# Tuning a minibinder against a bacterial family 2 glycosyl transferase

Target sequence: MNNEKSTSRLEVLLSCMHLDGWRYIDCLNIKGNVTLINQCDQNLTEVINEGGRKINYISTTERGLSKSRNMALKNASAEFCIFADNDVCYVDDYEKLITKYFDENPEADIIAFFIERPERHSPIYDKVRFMEPLHTMKIFSPEVAFRLSTVKKYGLKMDELFGAGSEFAMGEENIFLFDALRAGLKILYVPVKIAGLLDTESTWFKGYNEKFFRDRGAGYYRMWRRGYHFLIWQFAIRKYKLYRKDISMYRAIRCMYKGVLEYERNKVVSDRR

Starting binder, 68 residues: MFRSVKGDSPRALLLRMILEVFSSIGKSPRDDPVNEDENLPARRRRLEQYAHGEEGSRRIQEAVRRRR

Structure prediction before any mutation:
């Protein structure tokens, strides 16, 4: 006997802003359960059951991508979850693909999949493989799927000081994955396409400026308390050709260490003693 | 402390990570293990929403609707 209530084992954790309504998920080809966080000008929670899908539609006046991710995570209930941005388009069988690889790999706590995008048409790695810390640095959050019970058991969540709309604008997914590895979780890369990304131009990137390096330095320190010097210096030296027209290497390094100090200042205030 | 997939000691894992990064000098961004800036275009879209509020969000939503 079929019913309209979803039986999907996967829940999409979708972060959006200023939506007109939940039907936007159809533009993303979301065929199953979703917790949709809409950061906008009201606070409202609606649960919609439609077409065999459970949509947990949460509007909030909170701001910040990592707060959105954490709110979705807090409200999730499925066996598996995947983070999502408002511009992905899932392949038709994404639920089956994701579920299959978790079932075939019971030791994997987190699985990163491939999202095709204009700058990359092939997977980062060409084979299924377990990931060490450096291997995770090219993963971005919409590629990250996980066993919900495990992530909750270990208290894993985004660091809300990091991400778009936060004190430090980047690094949030790198921090999440480094925290997972530090807790002893296993991260598997599966080179299977689950979605494509919107192909639009953006003029927002203001170059490799002092804020960019400040935010990067804070992220590196938060990712790896004992190894952040290595991350700072390798970026400054190896990537010099990318930023040399914007800022000197000396200033880039100084700004990254300024970010470390500013992170420590924000951490002390947040802890309130 | 990170757990090594290969069972290395923490010092051996650190050394291997350093050597892996060093051996990637001159490689394409695709082959660089620490090239997190490859995702910068996607990050720009996220930043635009938070920098431009409702207008930035509307722009992305309209582009997504046109894609299908």
């Amino acid at each position: 006997m079929n019913n309209e209530k979803s039986t999907s084992r996967l829940e999409v954790l979708l972060s959006c802003m200023h939506l007109d309504g939940w039907r936007y998920i159809d533009c993303l080809n979301i065929k199953g359960n979703v917790t949709l966080i809409n950061q906008c000008d009201q606070n409202l929670t609606e649960v919609i059951n439609e077409g065999g899908r459970k949509i947990n539609y949460i509007s909030t006046t909170e701001r910040g991508l990592s707060k959105s991710r954490n709110m979705a995570l807090k409200n999730a209930s499925a066996e598996f979850c995947i983070f999502a941005d408002n511009d992905v388009c899932y392949v038709d069988d994404y639920e089956k693909l994701i579920t299959k690889y978790f079932d075939e790999n019971p030791e994997a706590d987190i699985i990163a999949f491939f999202i095709e995008r204009p700058e990359r048409h092939s997977p980062i790695y060409d084979k299924v493989r377990f990931m060490e810390p450096l291997h995770t640095m090219k993963i971005f959050s919409p590629e990250v799927a996980f066993r919900l019970s495990t992530v909750k058991k270990y208290g894993l969540k985004m660091d809300e000081l990091f991400g778009a709309g936060s004190e430090f604008a980047m690094g949030e997914e790198n921090i999440f994955l480094f925290d997972a590895l530090r807790a002893g979780l296993k991260i598997l890369y599966v080179p299977v396409k689950i979605a494509g990304l919107l192909d639009t131009e953006s003029t927002w990137f203001k170059g490799y400026n002092e804020k960019f390096f400040r935010d990067r330095g804070a992220g590196y320190y938060r990712m790896w308390r004992r190894g952040y010097h290595f991350l700072i210096w390798q970026f400054a030296i190896r990537k010099y050709k990318l930023y040399r027209k914007d800022i000197s290497m000396y200033r880039a390094i100084r700004c990254m260490y300024k970010g470390v100090l500013e992170y420590e200042r924000n951490k002390v205030v947040s802890d309130r003693r | 402390m990170f757990r090594s997939v290969k069972g290395d000691s923490p010092r051996a894992l650190l050394l291997r990570m350093i050597l892996e990064v060093f051996s990637s000098i001159g490689k394409s961004p695709r082959d660089d293990p620490v090239n997190e800036d490859e995702n910068l275009p996607a990050r720009r879209r996220r930043l635009e929403q938070y920098a431009h509020g409702e207008e930035g969000s509307r722009r992305i939503q309209e582009a997504v609707r046109r894609r299908r």

The site on this glycosyl transferase mixes greasy and charged surfaces. The binder's first helix lies against the target's Pro133, Leu134, Trp224 and Phe230, and the following loop passes the target's basic Lys138, Arg238 and Lys239. The second helix reaches the target's acidic Asp85, Glu172 and Glu173, while the third runs along the target's His18, Tyr24 and Leu198.

Nothing here is measured in a lab: both the structures and the outcomes are computed. Each mutant is built on, and compared with, the best design so far, called the incumbent.

## 1. E38D

Q: Does E38D make the predicted association with the target less stable?

A: No, predicted stability is about the same. The binder's Glu38, in the second helix, forms salt bridges with the target's Arg117, Arg120 and Lys138. The shorter aspartate loses Arg117 but still pairs with the others, which appears to be enough. The starting design remains the incumbent.

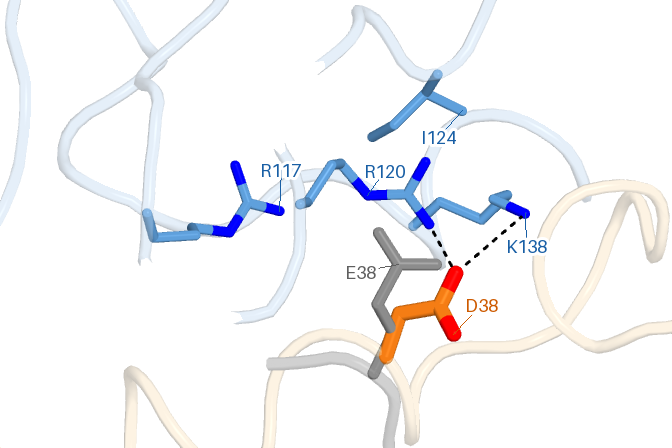
E38D near the target's Arg117, Arg120 and Lys138, with the old side chain gray, the new one orange and target residues blue. The close-ups each come from a single predicted structure, whose polar contacts are dashed; some don't hold up in repeat predictions, and the text doesn't count them.

## 2. L13H+Q49M+I60L

Q: Could you check whether L13H+Q49M+I60L gives the target a stronger predicted partner than the incumbent?

A: No, an equivalent one is predicted. In the binder's first helix, His13 hydrogen-bonds to the target's Glu132, which leucine only grazed. Binder position 49 trades a hydrogen bond to the target's Asn86 for packing on the target's Met17, and position 60 stays marginal. Gains and losses may cancel, and the mutations are not kept.

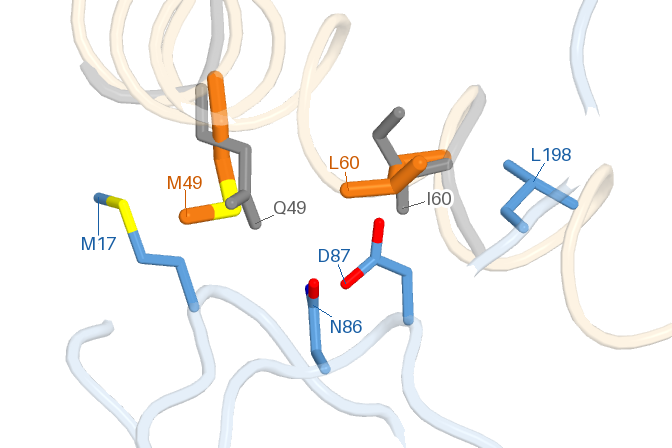
Q49M and I60L with the target's Met17, Asn86, Asp87 and Leu198.

## 3. G53Y

Q: Could G53Y weaken the modelled interaction with the target?

A: Yes, it is predicted to weaken it. The binder's Gly53, in the turn between the second and third helices, hardly meets the target, whereas tyrosine packs on the target's Met17 and Arg63. However, the binder's Ser57 leaves the target's His18, and the binder's Arg67 loses its hydrogen bonds to the backbone of the target's Asp87 and Val88. A bulky ring in this turn may displace the third helix, and glycine stays.

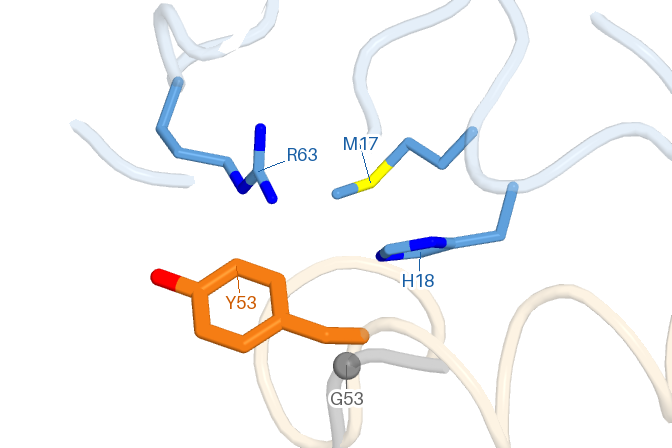
G53Y beside the target's Met17, His18 and Arg63.

## 4. I25Y

Q: Does I25Y make the computed association less stable?

A: No, computed stability hardly changes. The binder's Ile25, just past the first helix, rests on the target's Arg238, while tyrosine finds no lasting contact. That packing therefore seems dispensable, but the incumbent stands.

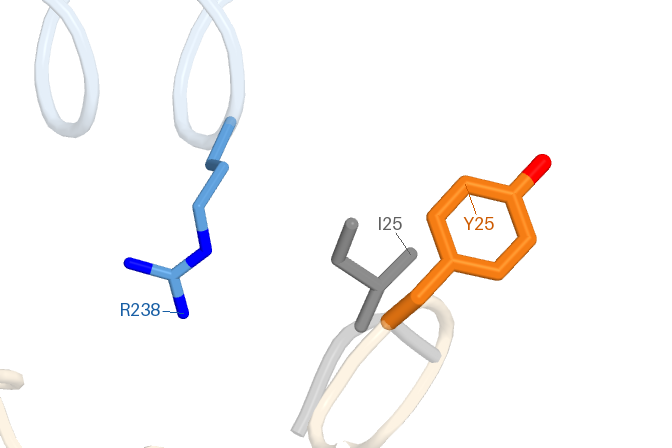
I25Y and the target's Arg238.

## 5. E38S+E54Q+S57G

Q: Is E38S+E54Q+S57G expected to give the target a stronger partner?

A: No, a weaker one is expected. Serine at binder position 38 gives up the salt bridges to the target's Arg117, Arg120 and Lys138. In the binder's third helix, Gln54 still packs on the target's His18, but Gly57 loses most of serine's contact with the target's Met17 and His18. Since aspartate is tolerated at 38, the missing charge is a plausible cause, though glycine could also loosen the helix. All three are dropped.

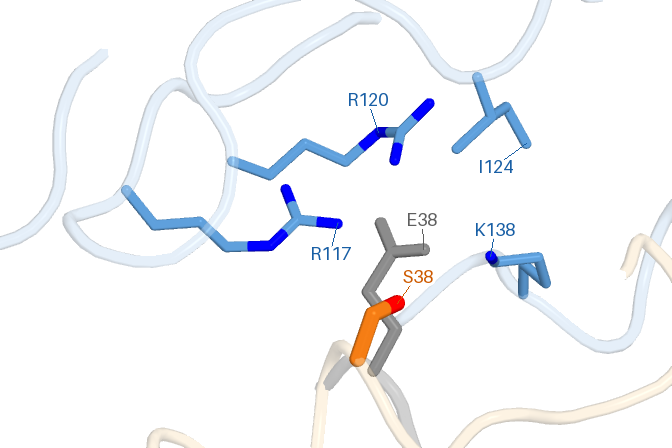
E38S among the target's Arg117, Arg120 and Lys138.

## 6. E20Q+P29D+D32Q

Q: Could E20Q+P29D+D32Q weaken the predicted interaction?

A: Yes, weakening is the likely result in the model. The binder's Gln20 lacks glutamate's hydrogen bond to the target's His135. In the binder's loop, Asp29 gains a salt bridge to the target's Lys239, but Gln32 replaces the bridges to the target's Arg238 and Lys239 with a hydrogen bond to Arg238. The relocated charge may be a poor substitute, or the loop may miss its rigid proline. The incumbent is unchanged.

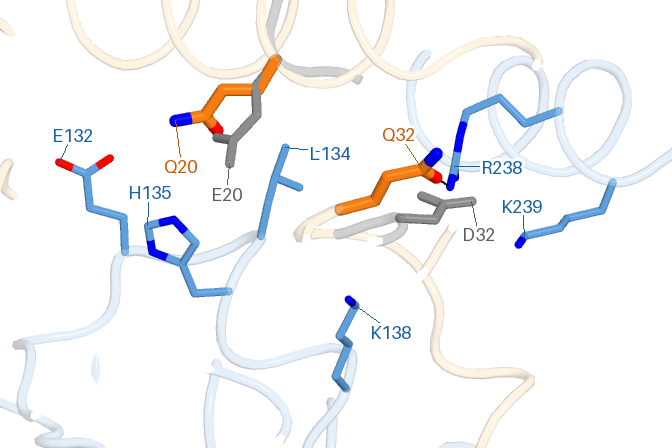
D32Q and E20Q with the target's His135, Lys138, Arg238 and Lys239.

## 7. R16Y+R30D+R67I

Q: Does R16Y+R30D+R67I make the modelled association less stable?

A: Yes, the modelled association becomes less stable. The binder's Tyr16 loses arginine's salt bridge to the target's Glu132, and its Asp30 loses the hydrogen bonds to the target's Ser122 and Lys138. The binder's Ile67 still touches the target's Leu198 but cannot hydrogen-bond to the backbone of the target's Asp87 and Val88. Any of these losses could be responsible, and the arginines stay.

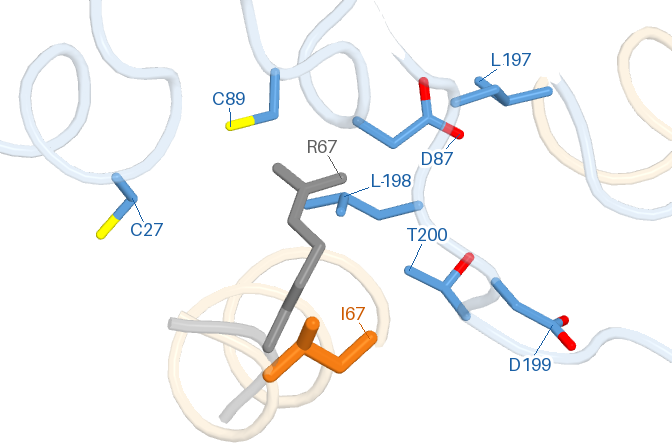
R67I near the target's Asp87, Cys89 and Leu198.

## 8. I18Q

Q: Could you check whether I18Q makes a stronger predicted partner than the incumbent?

A: No, the two are predicted to be equivalent. The binder's Ile18, in the first helix, packs on the target's Phe230, and glutamine does the same. This spot apparently accepts a polar side chain that can lie against the ring. The mutation is not adopted.

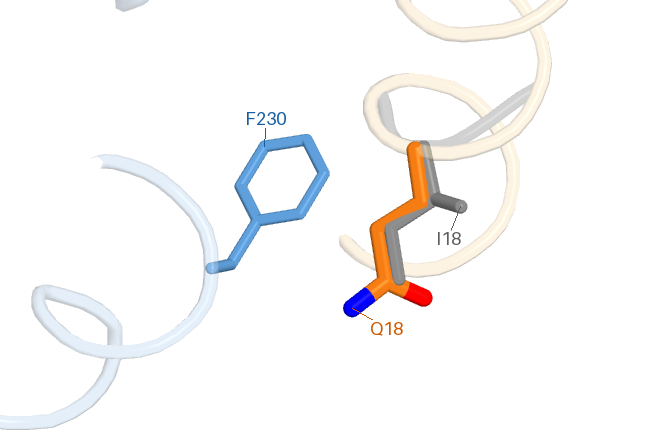
I18Q against the target's Phe230.

## 9. M1K+R16F+E48K

Q: Could M1K+R16F+E48K weaken the computed interaction?

A: Yes, it is computed to be weaker. Binder position 1 only brushes the target's Arg182 either way. The binder's Phe16 packs on the target's Glu132 but cannot pair with its charge, and the binder's Lys48 keeps the target's Trp204 while losing the hydrogen bond to the target's Ser202. As in mutant 7, the binder's Arg16 is gone, which hints that its salt bridge matters without isolating it. Nothing is carried forward.

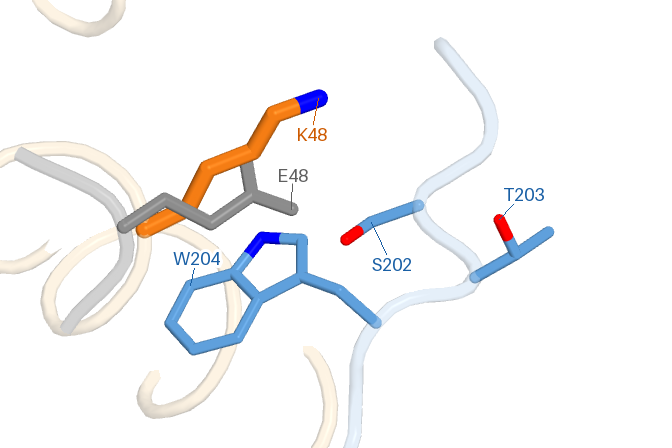
E48K beside the target's Ser202, Thr203 and Trp204.

## 10. Y50R

Q: Does Y50R make the predicted association less stable?

A: Yes, predicted stability falls. The binder's Tyr50, late in the second helix, nestles among the target's Met17, Gly64, Leu65, Ala164 and Gly165, hydrogen-bonding to the target's Gln39 and Leu65 backbone. Arginine keeps the Gln39 bond but loses the backbone bond and the packing on both glycines. A flat, neutral ring probably fits this largely nonpolar pocket better than a flexible, charged chain, so tyrosine stays.

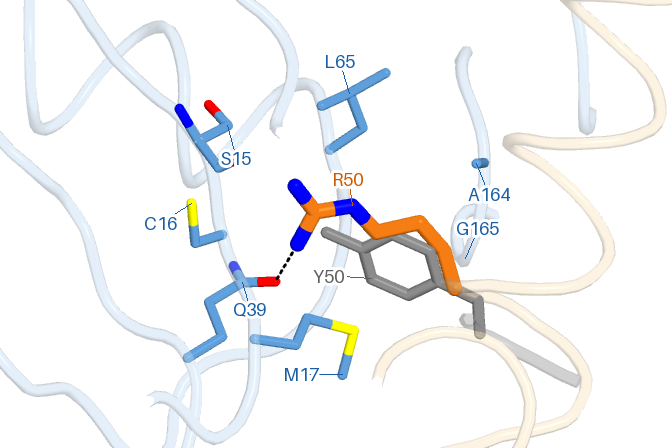
Y50R with the target's Met17, Gln39, Leu65, Ala164 and Gly165.

## 11. A51N

Q: Is A51N expected to give the target a stronger partner?

A: No, an equivalent one is expected. The binder's Ala51, near the end of the second helix, touches the target's Trp204. Asparagine does too, and adds no hydrogen bond to the target. The starting design is still the incumbent.

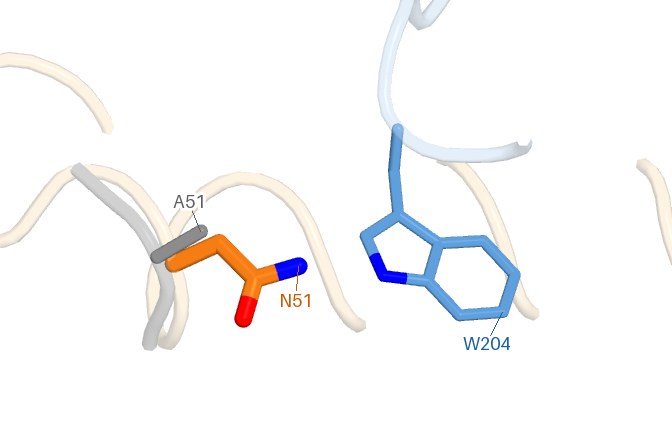
A51N next to the target's Trp204.

## 12. N35D+L47Q+A51E

Q: Could N35D+L47Q+A51E weaken the modelled interaction?

A: Unlikely; it is predicted to strengthen it. The binder's Asn35, in the loop before the second helix, only skims the target's Lys138 and Lys239, whereas aspartate forms salt bridges with both. The binder's Gln47 keeps leucine's packing on the target's Ala164 and adds a hydrogen bond to the backbone of the target's Gly165. Both Gln47 and the binder's Glu51 let go of the target's Trp204.

The new polar contacts may outweigh the lost packing, though no single mutation can be credited. All three are carried forward in the new incumbent.

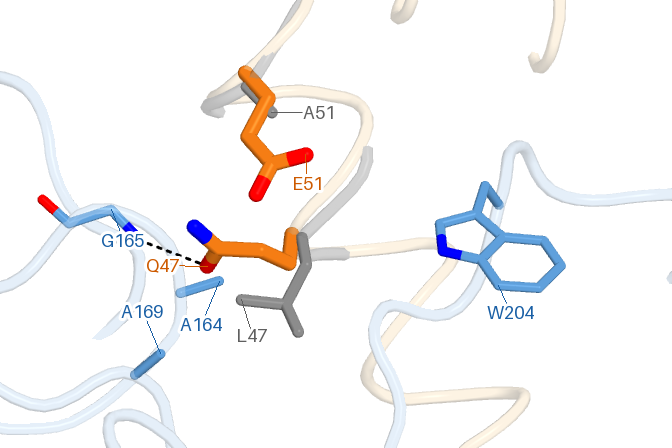
L47Q and A51E with the target's Ala164, Gly165 and Trp204.

## 13. R3P

Q: Does R3P make the computed association less stable?

A: No, it is computed to be about as stable. In the binder's N-terminal loop, arginine and proline alike make only glancing contact around the target's Gly184. The neighbouring binder Ser4 loses its hydrogen bond to the target's Glu132 at no evident net cost. The incumbent keeps arginine.

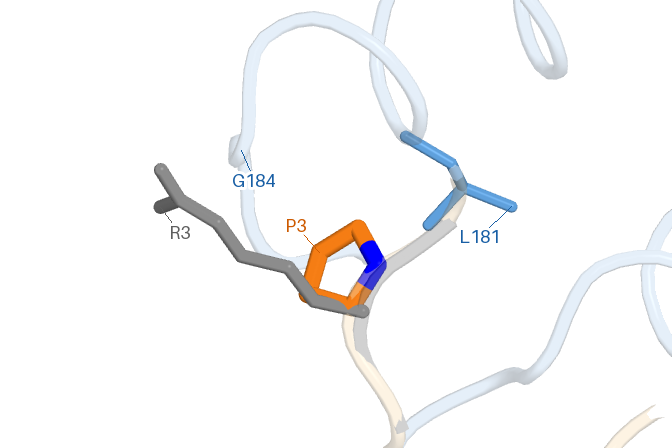
R3P near the target's Leu181 and Gly184.

## 14. E54P

Q: Could you check whether E54P gives a stronger predicted partner than the incumbent?

A: No, the prediction is for an equivalent one. Proline, at the start of the binder's third helix, keeps the packing on the target's His18 and removes a negative charge near the target's Asp41. Meanwhile the binder's Gln61 loses its hydrogen bonds to the backbone of the target's Met17 and His18, perhaps offsetting any relief. The mutation is not kept.

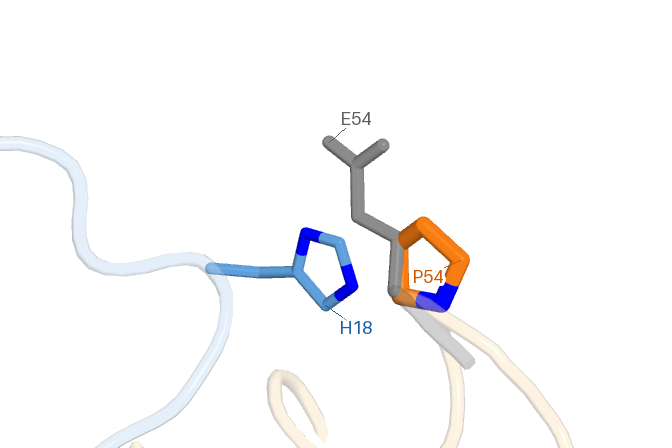
E54P against the target's His18.

## 15. V34L

Q: Could V34L weaken the predicted interaction?

A: Unlikely; the model has it growing stronger. In the binder's loop, Val34 packs on the target's Leu134, and the longer leucine also reaches the target's Arg238. Elsewhere, the binder's Glu20 regains a hydrogen bond to the target's His135, while the binder's Ser4 and Val5 lose theirs to the target's Glu132. The extra length may seat the loop better. V34L joins the incumbent.

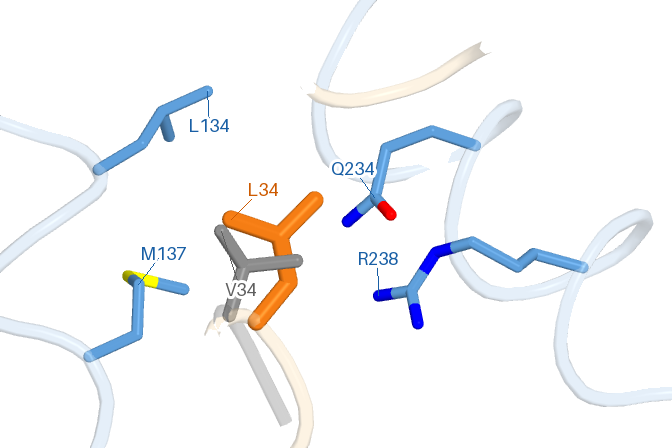
V34L with the target's Leu134, Met137, Gln234 and Arg238.

## 16. L34Q

Q: Does L34Q make the modelled association less stable?

A: No, modelled stability is about the same. Glutamine at binder position 34 keeps the packing on the target's Leu134 but not on the target's Arg238, so the Arg238 contact alone does not explain leucine's gain. Leucine and glutamine are both longer than valine and unbranched at the beta carbon, and that shape may matter more than greasiness. Leucine stays.

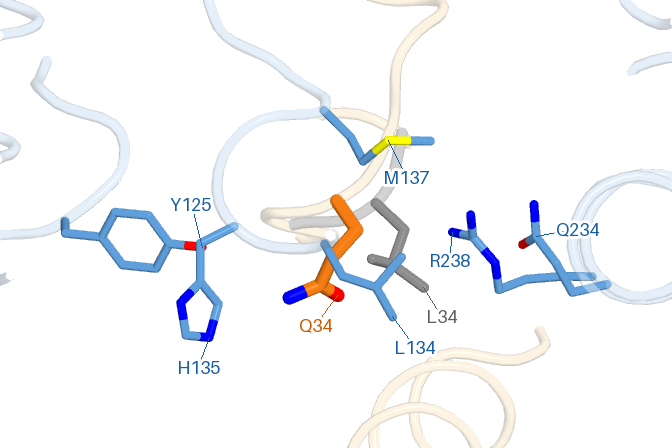
L34Q near the target's Leu134, Met137 and Arg238.

## 17. E20R+E48Y+E51D

Q: Is E20R+E48Y+E51D expected to give the target a stronger partner?

A: No, a weaker one is expected. The binder's Arg20 removes a like-charge approach to the target's Glu132, but merely packs on the target's His135 where glutamate hydrogen-bonded. The binder's Tyr48 gains packing on the target's Trp204, and position 51 still has no stable contact. Elsewhere, the binder's Arg46 stops packing on the target's Asp85. These mixed changes point to no clear cause, and the mutations are dropped.

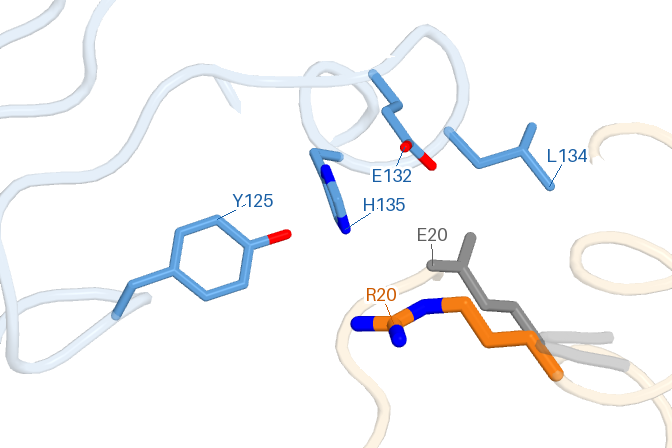
E20R with the target's Glu132, Leu134 and His135.

## The resulting design

The best design overall is mutant 15, which carries V34L+N35D+L47Q+A51E. It is predicted to bind far better than the starting design, and its interface is modelled with confidence.

Final binder: MFRSVKGDSPRALLLRMILEVFSSIGKSPRDDPLDEDENLPARRRRQEQYEHGEEGSRRIQEAVRRRR

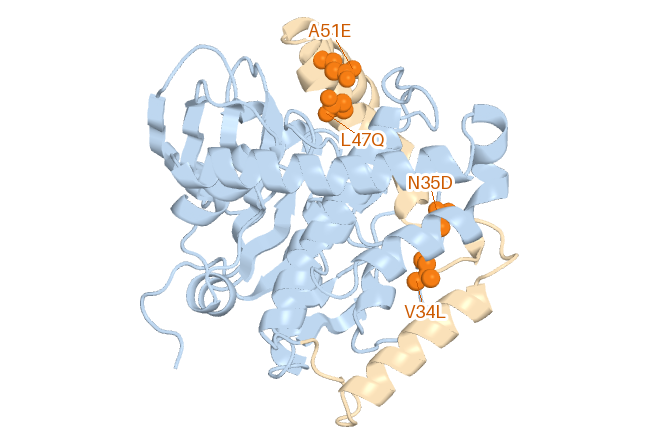
The whole final complex, with the target pale blue, the binder pale orange and the side chains that differ from the start as orange spheres.

## What this target wants from a binder

The predictions favor acidic side chains facing the target's Arg120, Lys138, Arg238 and Lys239: aspartate at binder positions 32 and 35, and glutamate or aspartate at 38. The evidence for these charges comes largely from combined mutations. At binder position 34, leucine or glutamine against the target's Leu134 is favored over valine.

They also favor tyrosine at binder position 50, in the pocket by the target's Gln39 and Leu65, with Gln47 nearby to hydrogen-bond to the target's Gly165 backbone. More tentatively, they favor keeping the binder's Arg16 at the target's Glu132 and its Arg67 at the backbone of the target's Asp87 and Val88.

Other contacts persist without being tested by mutation. The binder's Phe2, Leu14 and Met17 cover the target's Trp224, its Glu36 and Asp37 pair with the target's Arg216, and its Arg46 pairs with the target's Asp85, Glu172 and Glu173.

Binder positions 3, 18, 25, 51 and 54 tolerate the single substitutions tried. The predictions disfavor arginine at 50, a bulky ring in place of the binder's Gly53, and combinations that strip away established salt bridges, even when new contacts appear elsewhere.